# Mutational analysis of an antibody Fv against a bacterial GIY-YIG domain-containing protein

The starting design was an antibody Fv that lay across strands, helices and loops of its target, a bacterial GIY-YIG domain-containing protein. All structures and binding changes described here were computational predictions, not experimental observations.

Target sequence: MFKTQHQYYLYIISNKHNSTLYIGVTNDLERRMFEHKNKLVEGFSSKYGLDKLIYFEIYQYVNDAIKREKNMKKWKRQWKINLVEKDNPNWEDLSKDWTWSVN

Starting design: VH: QVQLVQSGAEVKKPGASVKVSCKASGYTFTRYIINWMRQAPGQGLEWMGWIRTRNGRTTYADKFQGRVTFTLDTSISTAYMELSRLRSDDTAVYYCARSVNASIGFDYWGQGTLVTVSS VL: DVVMTQSPLSLPVTLGQPASISCRSSQSLDESGGFDELHWYLQKPGQSPQLLIYLNEYRFSGVPDRFSGSGSGTDFTLKISRVEAEDVGVYYCMQNGYDPYTFGQGTKLEIK

The two are predicted to dock like this:
């Protein structure tokens, strides 16, 4: 008997000019990015227009993703920039070519 | 089920080139990095570099710069590693492995491709 | 290049007993805070390596909780609380905080 495996995403989004960063956790990154791009997520990210996916990690367990999120929220801004630019030096929207499932 | 399936073993002469394929299935190919490693007989692992599948950007370890080329065919979810000007000390099992980004480890590995270089 | 030094290189262990493998890096992997980009792999005889622990502390999917990683900076440890027969193989640490990514030389775990 196998339980359904779950994936939990730690992700970073930015505004158009990369001046503001937001760190989040979700179990469905495609749906969450659809929500961010359509301003369906209340709070900080909606207030500042954050909808460009610039970085993400995948975790088996939700508590690990949350632990990582809490640690990274304490980081200096430059440390988050270094992390993003290691994989994504041009700050591309990693979700720009995603197809969206709505329903 | 995530799976990386590599091409079969090869025997080459010094000075030749080899191209190893790595076909991915069970996930969205363009969302993960493909890393390449090798392991000489009875030896440890050596990282050769990676290719970002969404845009083709590569990073090569300096030791292999100028001799190795990573390429993609995203229409069949396949990555390739080509190593040129082969020497006998290039005899190794070559592995592909995926990672979600440049900071996370290699979660799924191909089965390995033995490349033997002998005169 | 960052040199990763494992000890011991050969580790005979009695079934059911604990095992501990050390990995030391020639440069700190913790520069800039929170970048313990240190990972552990197991290569069973005749198989490809498999991920056990990533970012020093997180177990990969399906890895039993008897495996744990600890340490920081330059000194890291993989612990197996109770060794089982399927744990036989060569254990590698790897850092990817610096280019090129480098592996330790491996620790061969055997049942004695």
């Amino acid at each position: 008997m196998f339980k359904t495996q779950h994936q939990y995403y730690l992700y970073i989004i930015s505004n158009k000019h990369n001046s503001t960063l937001y760190i989040g956790v979700t179990n469905d990154l495609e749906r969450r990015m659809f929500e961010h791009k359509n301003k369906l997520v209340e709070g900080f990210s909606s207030k500042y227009g954050l909808d460009k996916l610039i970085y993400f990690e995948i975790y088996q367990y939700v508590n690990d993703a949350i632990k990582r999120e809490k640690n990274m929220k304490k980081w200096k801004r430059q440390w988050k920039i270094n992390l993003v630019e290691k994989d994504n030096p041009n700050w591309e929207d990693l979700s720009k070519d995603w197809t969206w499932s709505v329903n | 089920q995530v799976q990386l399936v590599q091409s079969g073993a090869e025997v080459k002469k010094p000075g030749a080139s080899v191209k190893v394929s790595c076909k991915a299935s069970g996930y969205t190919f363009t969302r993960y990095i493909i890393n390449w490693m090798r392991q000489a007989p009875g030896q440890g692992l050596e990282w050769m570099g990676w290719i970002r599948t969404r845009n083709g950007r590569t990073t090569y370890a300096d030791k292999f710069q100028g001799r190795v080329t990573f390429t993609l065919d995203t229409s069949i979810s396949t990555a390739y590693m080509e190593l040129s000007r082969l020497r006998s000390d290039d005899t190794a099992v070559y592995y592909c492995a995926r990672s979600v980004n440049a900071s996370i480890g290699f979660d799924y590995w191909g089965q390995g491709t033995l490349v033997t270089v002998s005169s | 290049d960052v040199v990763m030094t494992q000890s011991p290189l050969s580790l005979p262990v009695t079934l059911g007993q604990p095992a501990s493998i050390s990995c030391r890096s020639s440069q700190s992997l913790d520069e800039s805070g929170g970048f313990d980009e240190l990972h552990w792999y197991l290569q069973k005889p005749g198989q490809s390596p498999q991920l056990l622990i990533y970012l020093n502390e997180y177990r990969f999917s399906g890895v039993p909780d008897r495996f744990s990683g600890s340490g920081s900076g330059t000194d890291f440890t993989l612990k197996i609380s109770r060794v089982e027969a399927e744990d036989v193989g060569v254990y590698y640490c790897m850092q990817n905080g610096y280019d090129p990514y480098t592996f330790g030389q491996g620790t061969k775990l055997e049942i004695k």

Binder residues are labelled HC (heavy chain) or LC (light chain), with sequential numbering along each chain. CDR-H3 rested against the target strand spanning Tyr55 to Ile58 and reached helical Lys86 and Asp87. CDR-H1 met target Glu30, Ile58 and Trp98, while CDR-H2 arginines paired with target Asp87 and Glu92. CDR-L1 contacted target Trp75, Leu83 and Lys86, and CDR-L2 covered target Tyr59, Gln60, Asp64 and Lys67. Each round mutated the working design, the best found up to that point, and was compared with it.

## 1. HC R52K

HC R52K, in CDR-H2, ranked worse and was dropped. Lysine preserved the arginine's salt bridge to target Asp87 and added a hydrogen bond to its backbone. Elsewhere, target Gln60 lost a hydrogen bond with LC Ser61 and gained contact with LC Phe60. These exchanges did not clearly explain the loss.

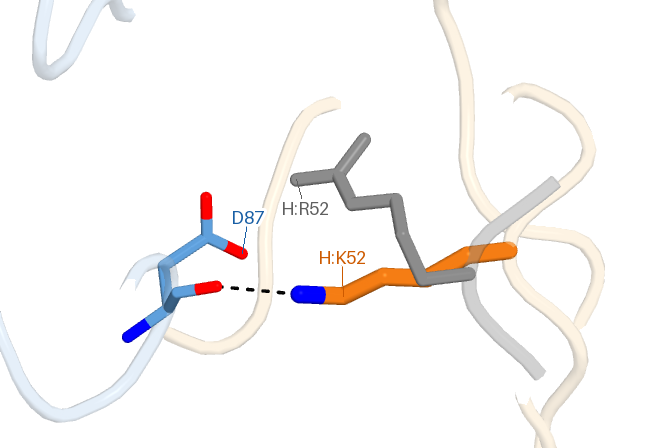
HC R52K beside target Asp87, with the old side chain in gray, the new one in orange and target residues in blue. Here and below, any dashes link polar atoms that lie close in one sampled model; the text follows the consensus of the predictions, so the two can differ.

## 2. HC R54W

The CDR-H2 mutation HC R54W gave a large predicted loss and was rejected. The arginine had formed a salt bridge with target Glu92 and lain against Leu94, whereas the variant could not be placed reliably. Replacing a flexible cation with a bulky neutral ring probably sacrificed a useful charge pair.

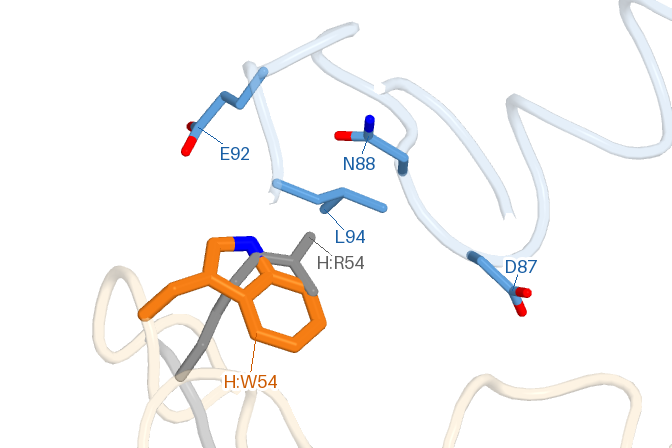
HC R54W with target Asp87, Asn88, Glu92 and Leu94.

## 3. LC E37P

For LC E37P, in CDR-L1, the predicted effect was negative, so glutamate stayed. Its salt bridge to target Lys86 disappeared with proline, which made no lasting contact, although HC Arg52 gained a hydrogen bond to the target Asp87 backbone. The missing charge was a likely cause, perhaps compounded by proline's backbone constraints.

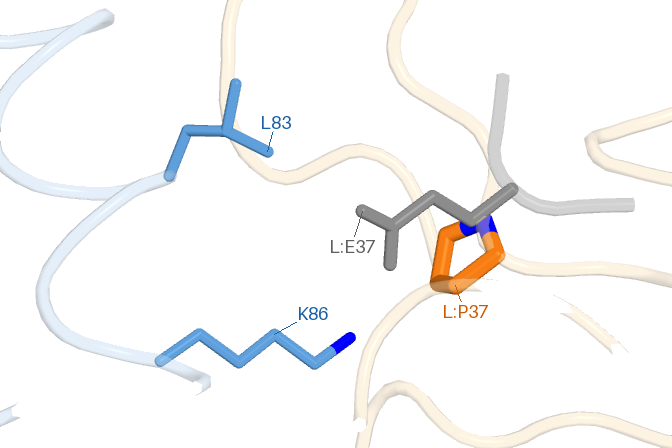
LC E37P with target Leu83 and Lys86.

## 4. LC L55D

LC L55D, in CDR-L2, ranked far worse and was discarded. Leucine had only grazed target Tyr59 and Arg68, and the variant's orientation was uncertain. Despite the nearby arginine, a short carboxylate may have been costly to shield from water here, though the sparse contacts offered little evidence.

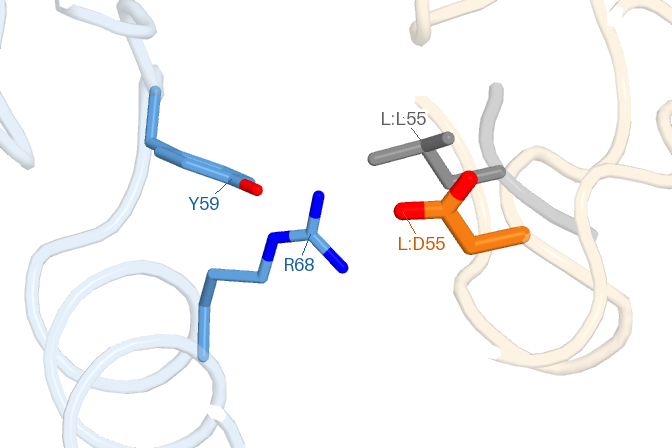
LC L55D with target Tyr59 and Arg68.

## 5. HC R57K + HC N101Y + LC S32Y + LC F35E

Combining HC R57K + HC N101Y + LC S32Y + LC F35E, across CDR-H2, CDR-H3 and CDR-L1, produced a large predicted loss, and none was kept. HC Arg57 had rested on target Pro89, while HC Asn101 had hydrogen-bonded to target Tyr55 and the Phe56 backbone. LC Ser32 had brushed target Trp79 and Asn82, and LC Phe35 had lain against target Trp75 and Leu83. No dependable arrangement emerged for the variant. Disrupted hydrogen bonding or a new charge beside nonpolar residues could have contributed, but the round isolated neither.

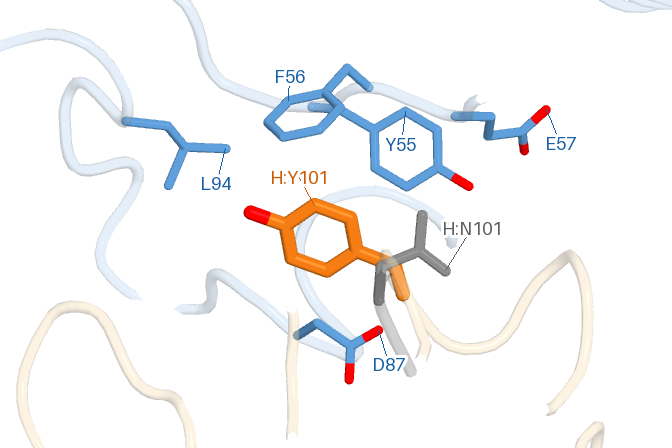
HC N101Y with target Tyr55, Phe56, Glu57, Asp87 and Leu94.

## 6. HC V100K

With HC V100K in CDR-H3, the design ranked far worse, and valine was retained. It had nestled against target Phe56 and Ile58; the lysine variant had no well-defined placement. This hydrophobic stretch of strand probably suited a compact nonpolar side chain better than a long charged one.

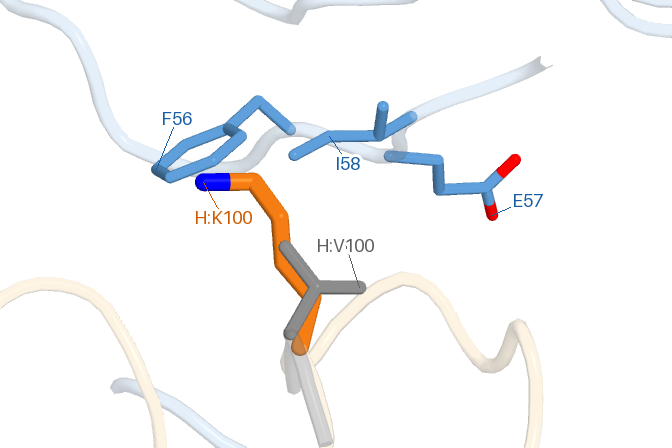
HC V100K, laid onto the earlier design's pose, with target Phe56, Glu57 and Ile58.

## 7. LC Y54W

The framework mutation LC Y54W ranked about the same and was not adopted. Tryptophan maintained tyrosine's contact with target Tyr59 and also reached Ile58, while HC Arg54 gained a hydrogen bond to target Asn88. The site apparently accommodated a larger aromatic ring without benefiting from it.

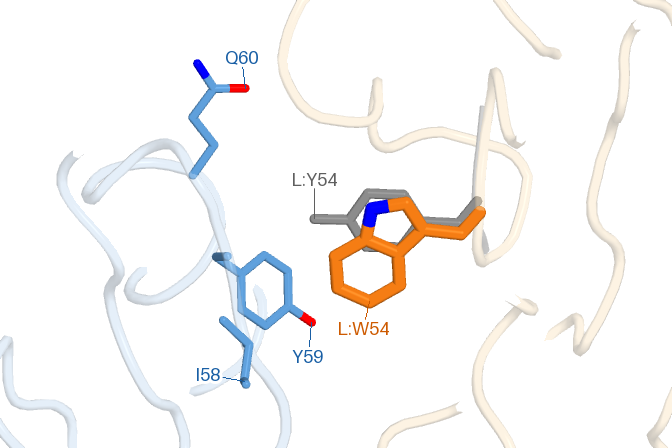
LC Y54W with target Ile58, Tyr59 and Gln60.

## 8. LC Y58H

LC Y58H, in CDR-L2, had a strongly negative predicted effect and was rejected. Both rings lay against target Tyr59 and Asp64, so the contacts did not explain the result. The smaller, more polar histidine may have covered that surface less effectively.

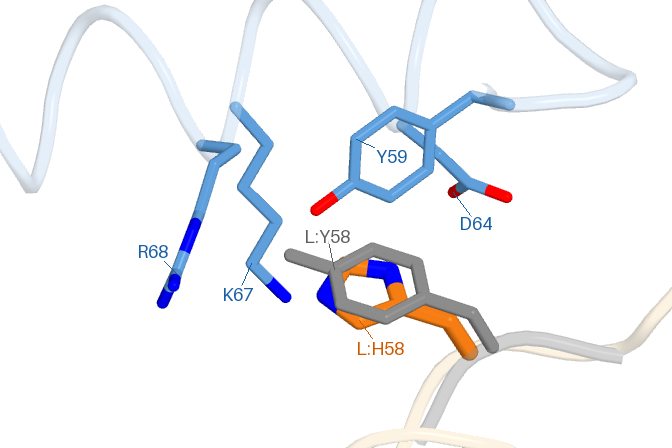
LC Y58H with target Tyr59, Asp64, Lys67 and Arg68.

## 9. HC R31W

HC R31W, in CDR-H1, ranked better and entered the working design. Arginine had contacted target Glu30 and Trp98, forming a salt bridge with the former. Tryptophan gave up that bridge but still touched both residues and extended to target Tyr9, Leu29 and Phe56. Covering this largely aromatic, nonpolar patch with a broad ring appeared to outweigh the charge pair.

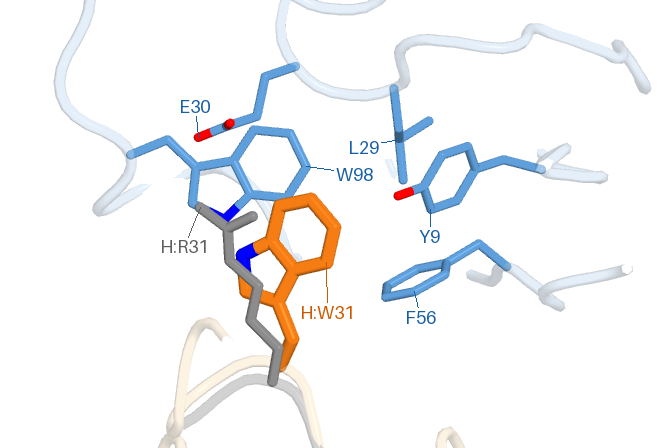
HC R31W with target Tyr9, Leu29, Glu30, Phe56 and Trp98.

## 10. HC Y32L

At the next CDR-H1 position, HC Y32L was predicted to be roughly neutral and was set aside. Tyrosine had touched target Ile58, whereas leucine met Phe56. HC Arg57 and HC Ala102 gained hydrogen bonds to target Asp87 and HC Val100 reached target Glu57, but HC Arg54 lost packing against target Glu92. These shifts may have offset one another.

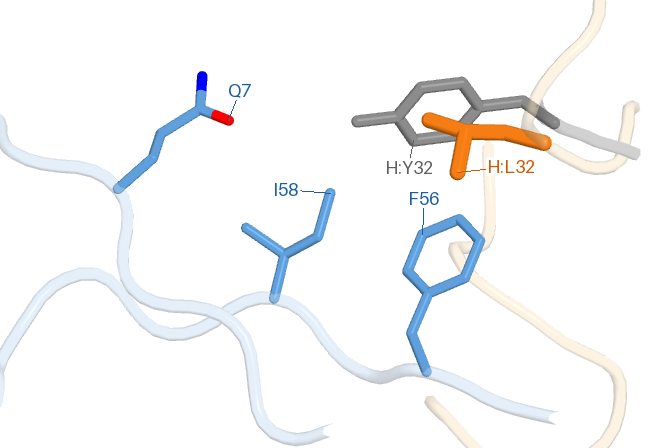
HC Y32L with target Gln7, Phe56 and Ile58.

## 11. LC F35N

The CDR-L1 mutation LC F35N yielded a predicted gain and was carried forward. In the working design, phenylalanine had contacted target Arg68, Trp75 and Leu83. Asparagine stayed against Trp75, released Leu83 and hydrogen-bonded to Arg68, while LC Ser61 lost its hydrogen bond to target Gln5. A neutral amide plausibly suited this mixed surface because it could accept a hydrogen bond from the arginine.

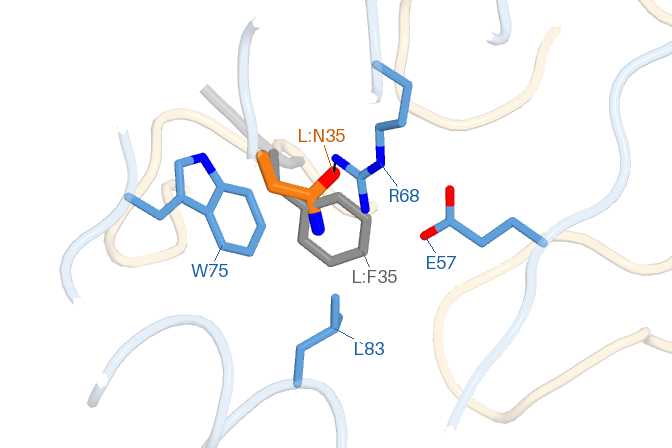
LC F35N with target Glu57, Arg68, Trp75 and Leu83.

## 12. HC T28I

HC T28I, in CDR-H1, left the ranking essentially unchanged and was not kept. Neither threonine nor isoleucine engaged the target consistently, so the added hydrophobic surface presumably had nothing to cover.

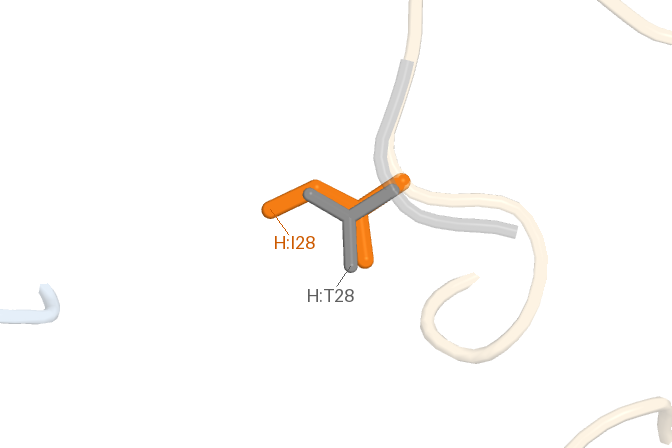
HC T28I, with no target residue near enough to be drawn.

## 13. HC W31Y + HC R57P + LC Y54S + LC F60D

The set HC W31Y + HC R57P + LC Y54S + LC F60D, spanning CDR-H1, CDR-H2, the LC framework and CDR-L2, ranked far worse and was discarded. HC Tyr31 hydrogen-bonded to target Glu30 but lacked tryptophan's reach to Tyr9 and Leu29. HC Pro57 gave up contact with target Pro89 and a hydrogen bond to the Asp87 backbone, and LC Ser54 no longer met target Tyr59. LC Asp60 exchanged contact with target Gln60 for a salt bridge to Lys3, which also engaged HC Asp107 and HC Tyr108. Lost packing may have outweighed the new polar interactions, but no single mutation could be blamed.

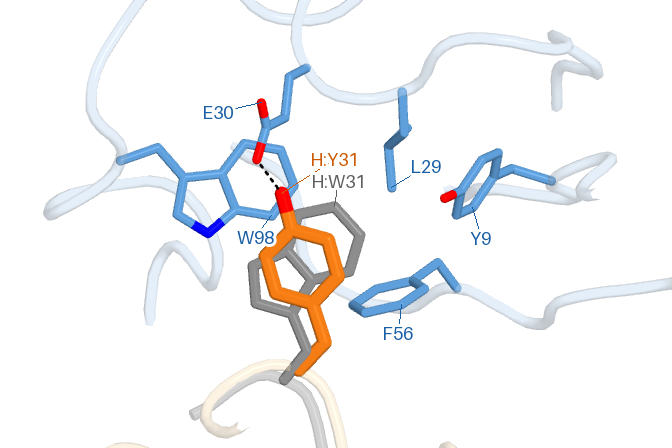
HC W31Y with target Tyr9, Leu29, Glu30, Phe56 and Trp98.

## 14. LC S32L

For LC S32L, in CDR-L1, the predicted effect was negligible, and serine stayed. It had only skimmed target Trp79, while leucine hydrogen-bonded to target Asn82 through its own backbone. The larger side chain itself seemed to add little at this peripheral site.

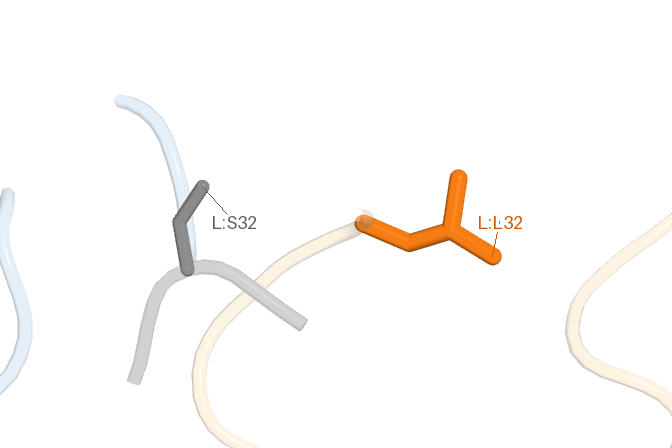
LC S32L, with the old binder laid onto the new pose and no target residue near enough to be drawn.

## 15. HC I104M

HC I104M, in CDR-H3, had a positive predicted effect and joined the working design. Both side chains rested against target Glu57, leaving the gain unexplained by contacts alone. Flexible, unbranched methionine may have fitted the strand surface more closely.

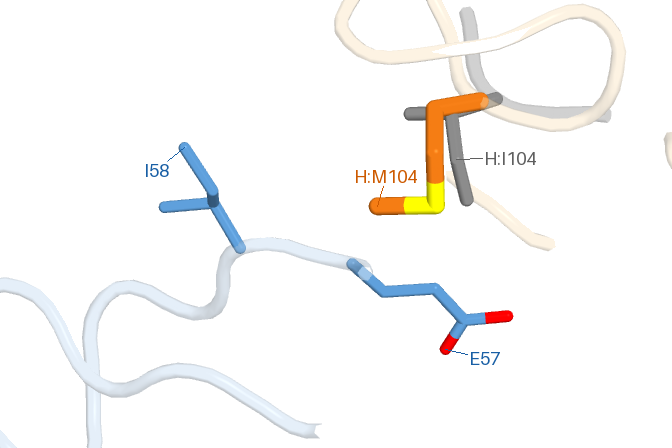
HC I104M with target Glu57 and Ile58.

## 16. HC N101Y

Tested alone, the CDR-H3 mutation HC N101Y caused a large predicted loss and was dropped. Tyrosine still lay against target Tyr55 and Asp87 but lacked asparagine's hydrogen bond to the Phe56 backbone. Added contacts between HC Arg52 and target Asp87 did not compensate. A small amide probably matched the strand backbone in a way the bulky ring could not, which may also have contributed to the loss in round 5.

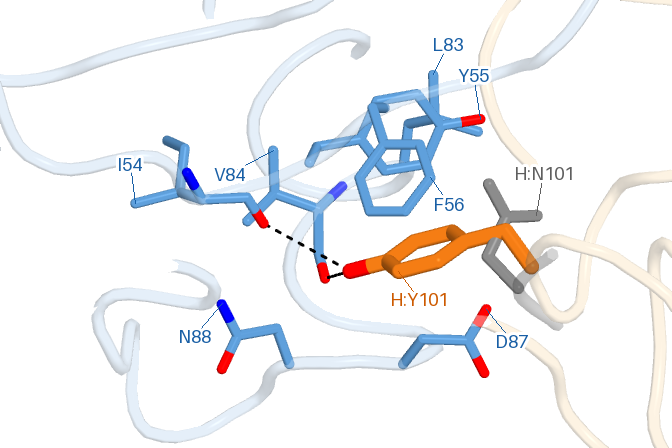
HC N101Y with target residues including Tyr55, Phe56, Leu83 and Asp87.

## 17. LC N56T

With LC N56T in CDR-L2, the design ranked about the same, and asparagine was retained. Neither small polar residue held a persistent contact with the target, consistent with a position contributing little to the interface.

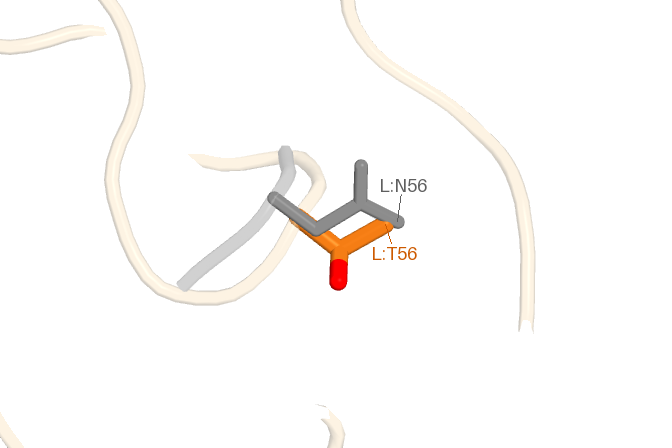
LC N56T, with no target residue within drawing range.

## 18. HC Y32F + HC R52K + HC A102T + LC S32G

Together, HC Y32F + HC R52K + HC A102T + LC S32G, in the three HC CDRs and CDR-L1, ranked better and were adopted. HC Phe32 preserved tyrosine's contact with target Ile58. HC Lys52 kept the salt bridge to target Asp87 and added a hydrogen bond to its backbone. HC Ala102 had rested against target Lys86 and Asp87; threonine hydrogen-bonded to both through its backbone and remained against Asp87. LC Gly32, like serine, made only glancing contacts. Elsewhere, HC Met104 reached target Tyr59 and HC Arg57 left target Pro89.

Better hydrogen bonding around target Lys86 and Asp87 was a plausible explanation, but credit belonged to the set, particularly as HC R52K alone had ranked worse in round 1.

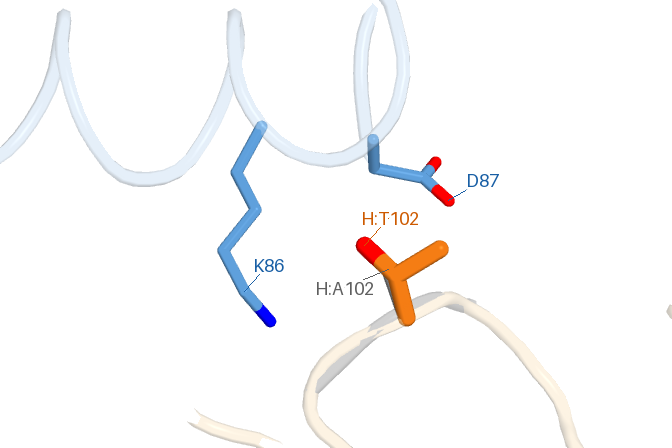
HC A102T with target Lys86 and Asp87.

## The final design and the target's preferences

The best design overall came from round 18 and carried HC R31W + HC Y32F + HC R52K + HC A102T + HC I104M + LC S32G + LC F35N. It ranked far better than the starting design, and its interface was predicted with confidence.

Final design: VH: QVQLVQSGAEVKKPGASVKVSCKASGYTFTWFIINWMRQAPGQGLEWMGWIKTRNGRTTYADKFQGRVTFTLDTSISTAYMELSRLRSDDTAVYYCARSVNTSMGFDYWGQGTLVTVSS VL: DVVMTQSPLSLPVTLGQPASISCRSSQSLDEGGGNDELHWYLQKPGQSPQLLIYLNEYRFSGVPDRFSGSGSGTDFTLKISRVEAEDVGVYYCMQNGYDPYTFGQGTKLEIK

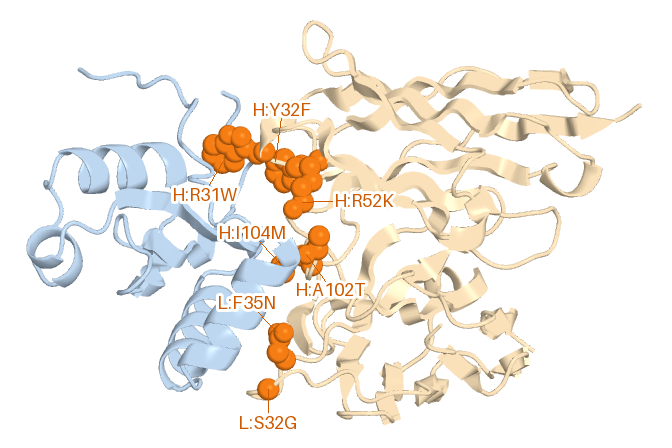
The whole final complex, with the target in pale blue, the binder in pale orange and side chains that differ from the start as orange spheres.

Along the target strand from Tyr55 to Tyr59 and the patch beside it, the predictions favored closely fitted, uncharged side chains. These were tryptophan at HC 31 over target Tyr9, Leu29, Phe56 and Trp98, compact valine at HC 100, asparagine at HC 101 to hydrogen-bond to the target Phe56 backbone, and methionine at HC 104. Around target Tyr59, they favored retaining LC Leu55 and LC Tyr58, and accepted tyrosine or tryptophan at LC 54.

At the target's charged residues, the predictions favored complementary partners: LC Glu37 for Lys86, HC Arg54 for Glu92 and the neutral amide of LC Asn35 for Arg68. Target Asp87 paired with either cation tried at HC 52, although lysine was favored only in combination. The salt bridge to target Glu30 was dispensable when broader packing replaced it.

The predictions disfavored lysine at HC 100, aspartate at LC 55, histidine at LC 58, proline at LC 37 and bulky aromatics at HC 54 or HC 101. Single mutations at HC 28, LC 32 and LC 56, which had little or no contact with the target, offered no predicted gain.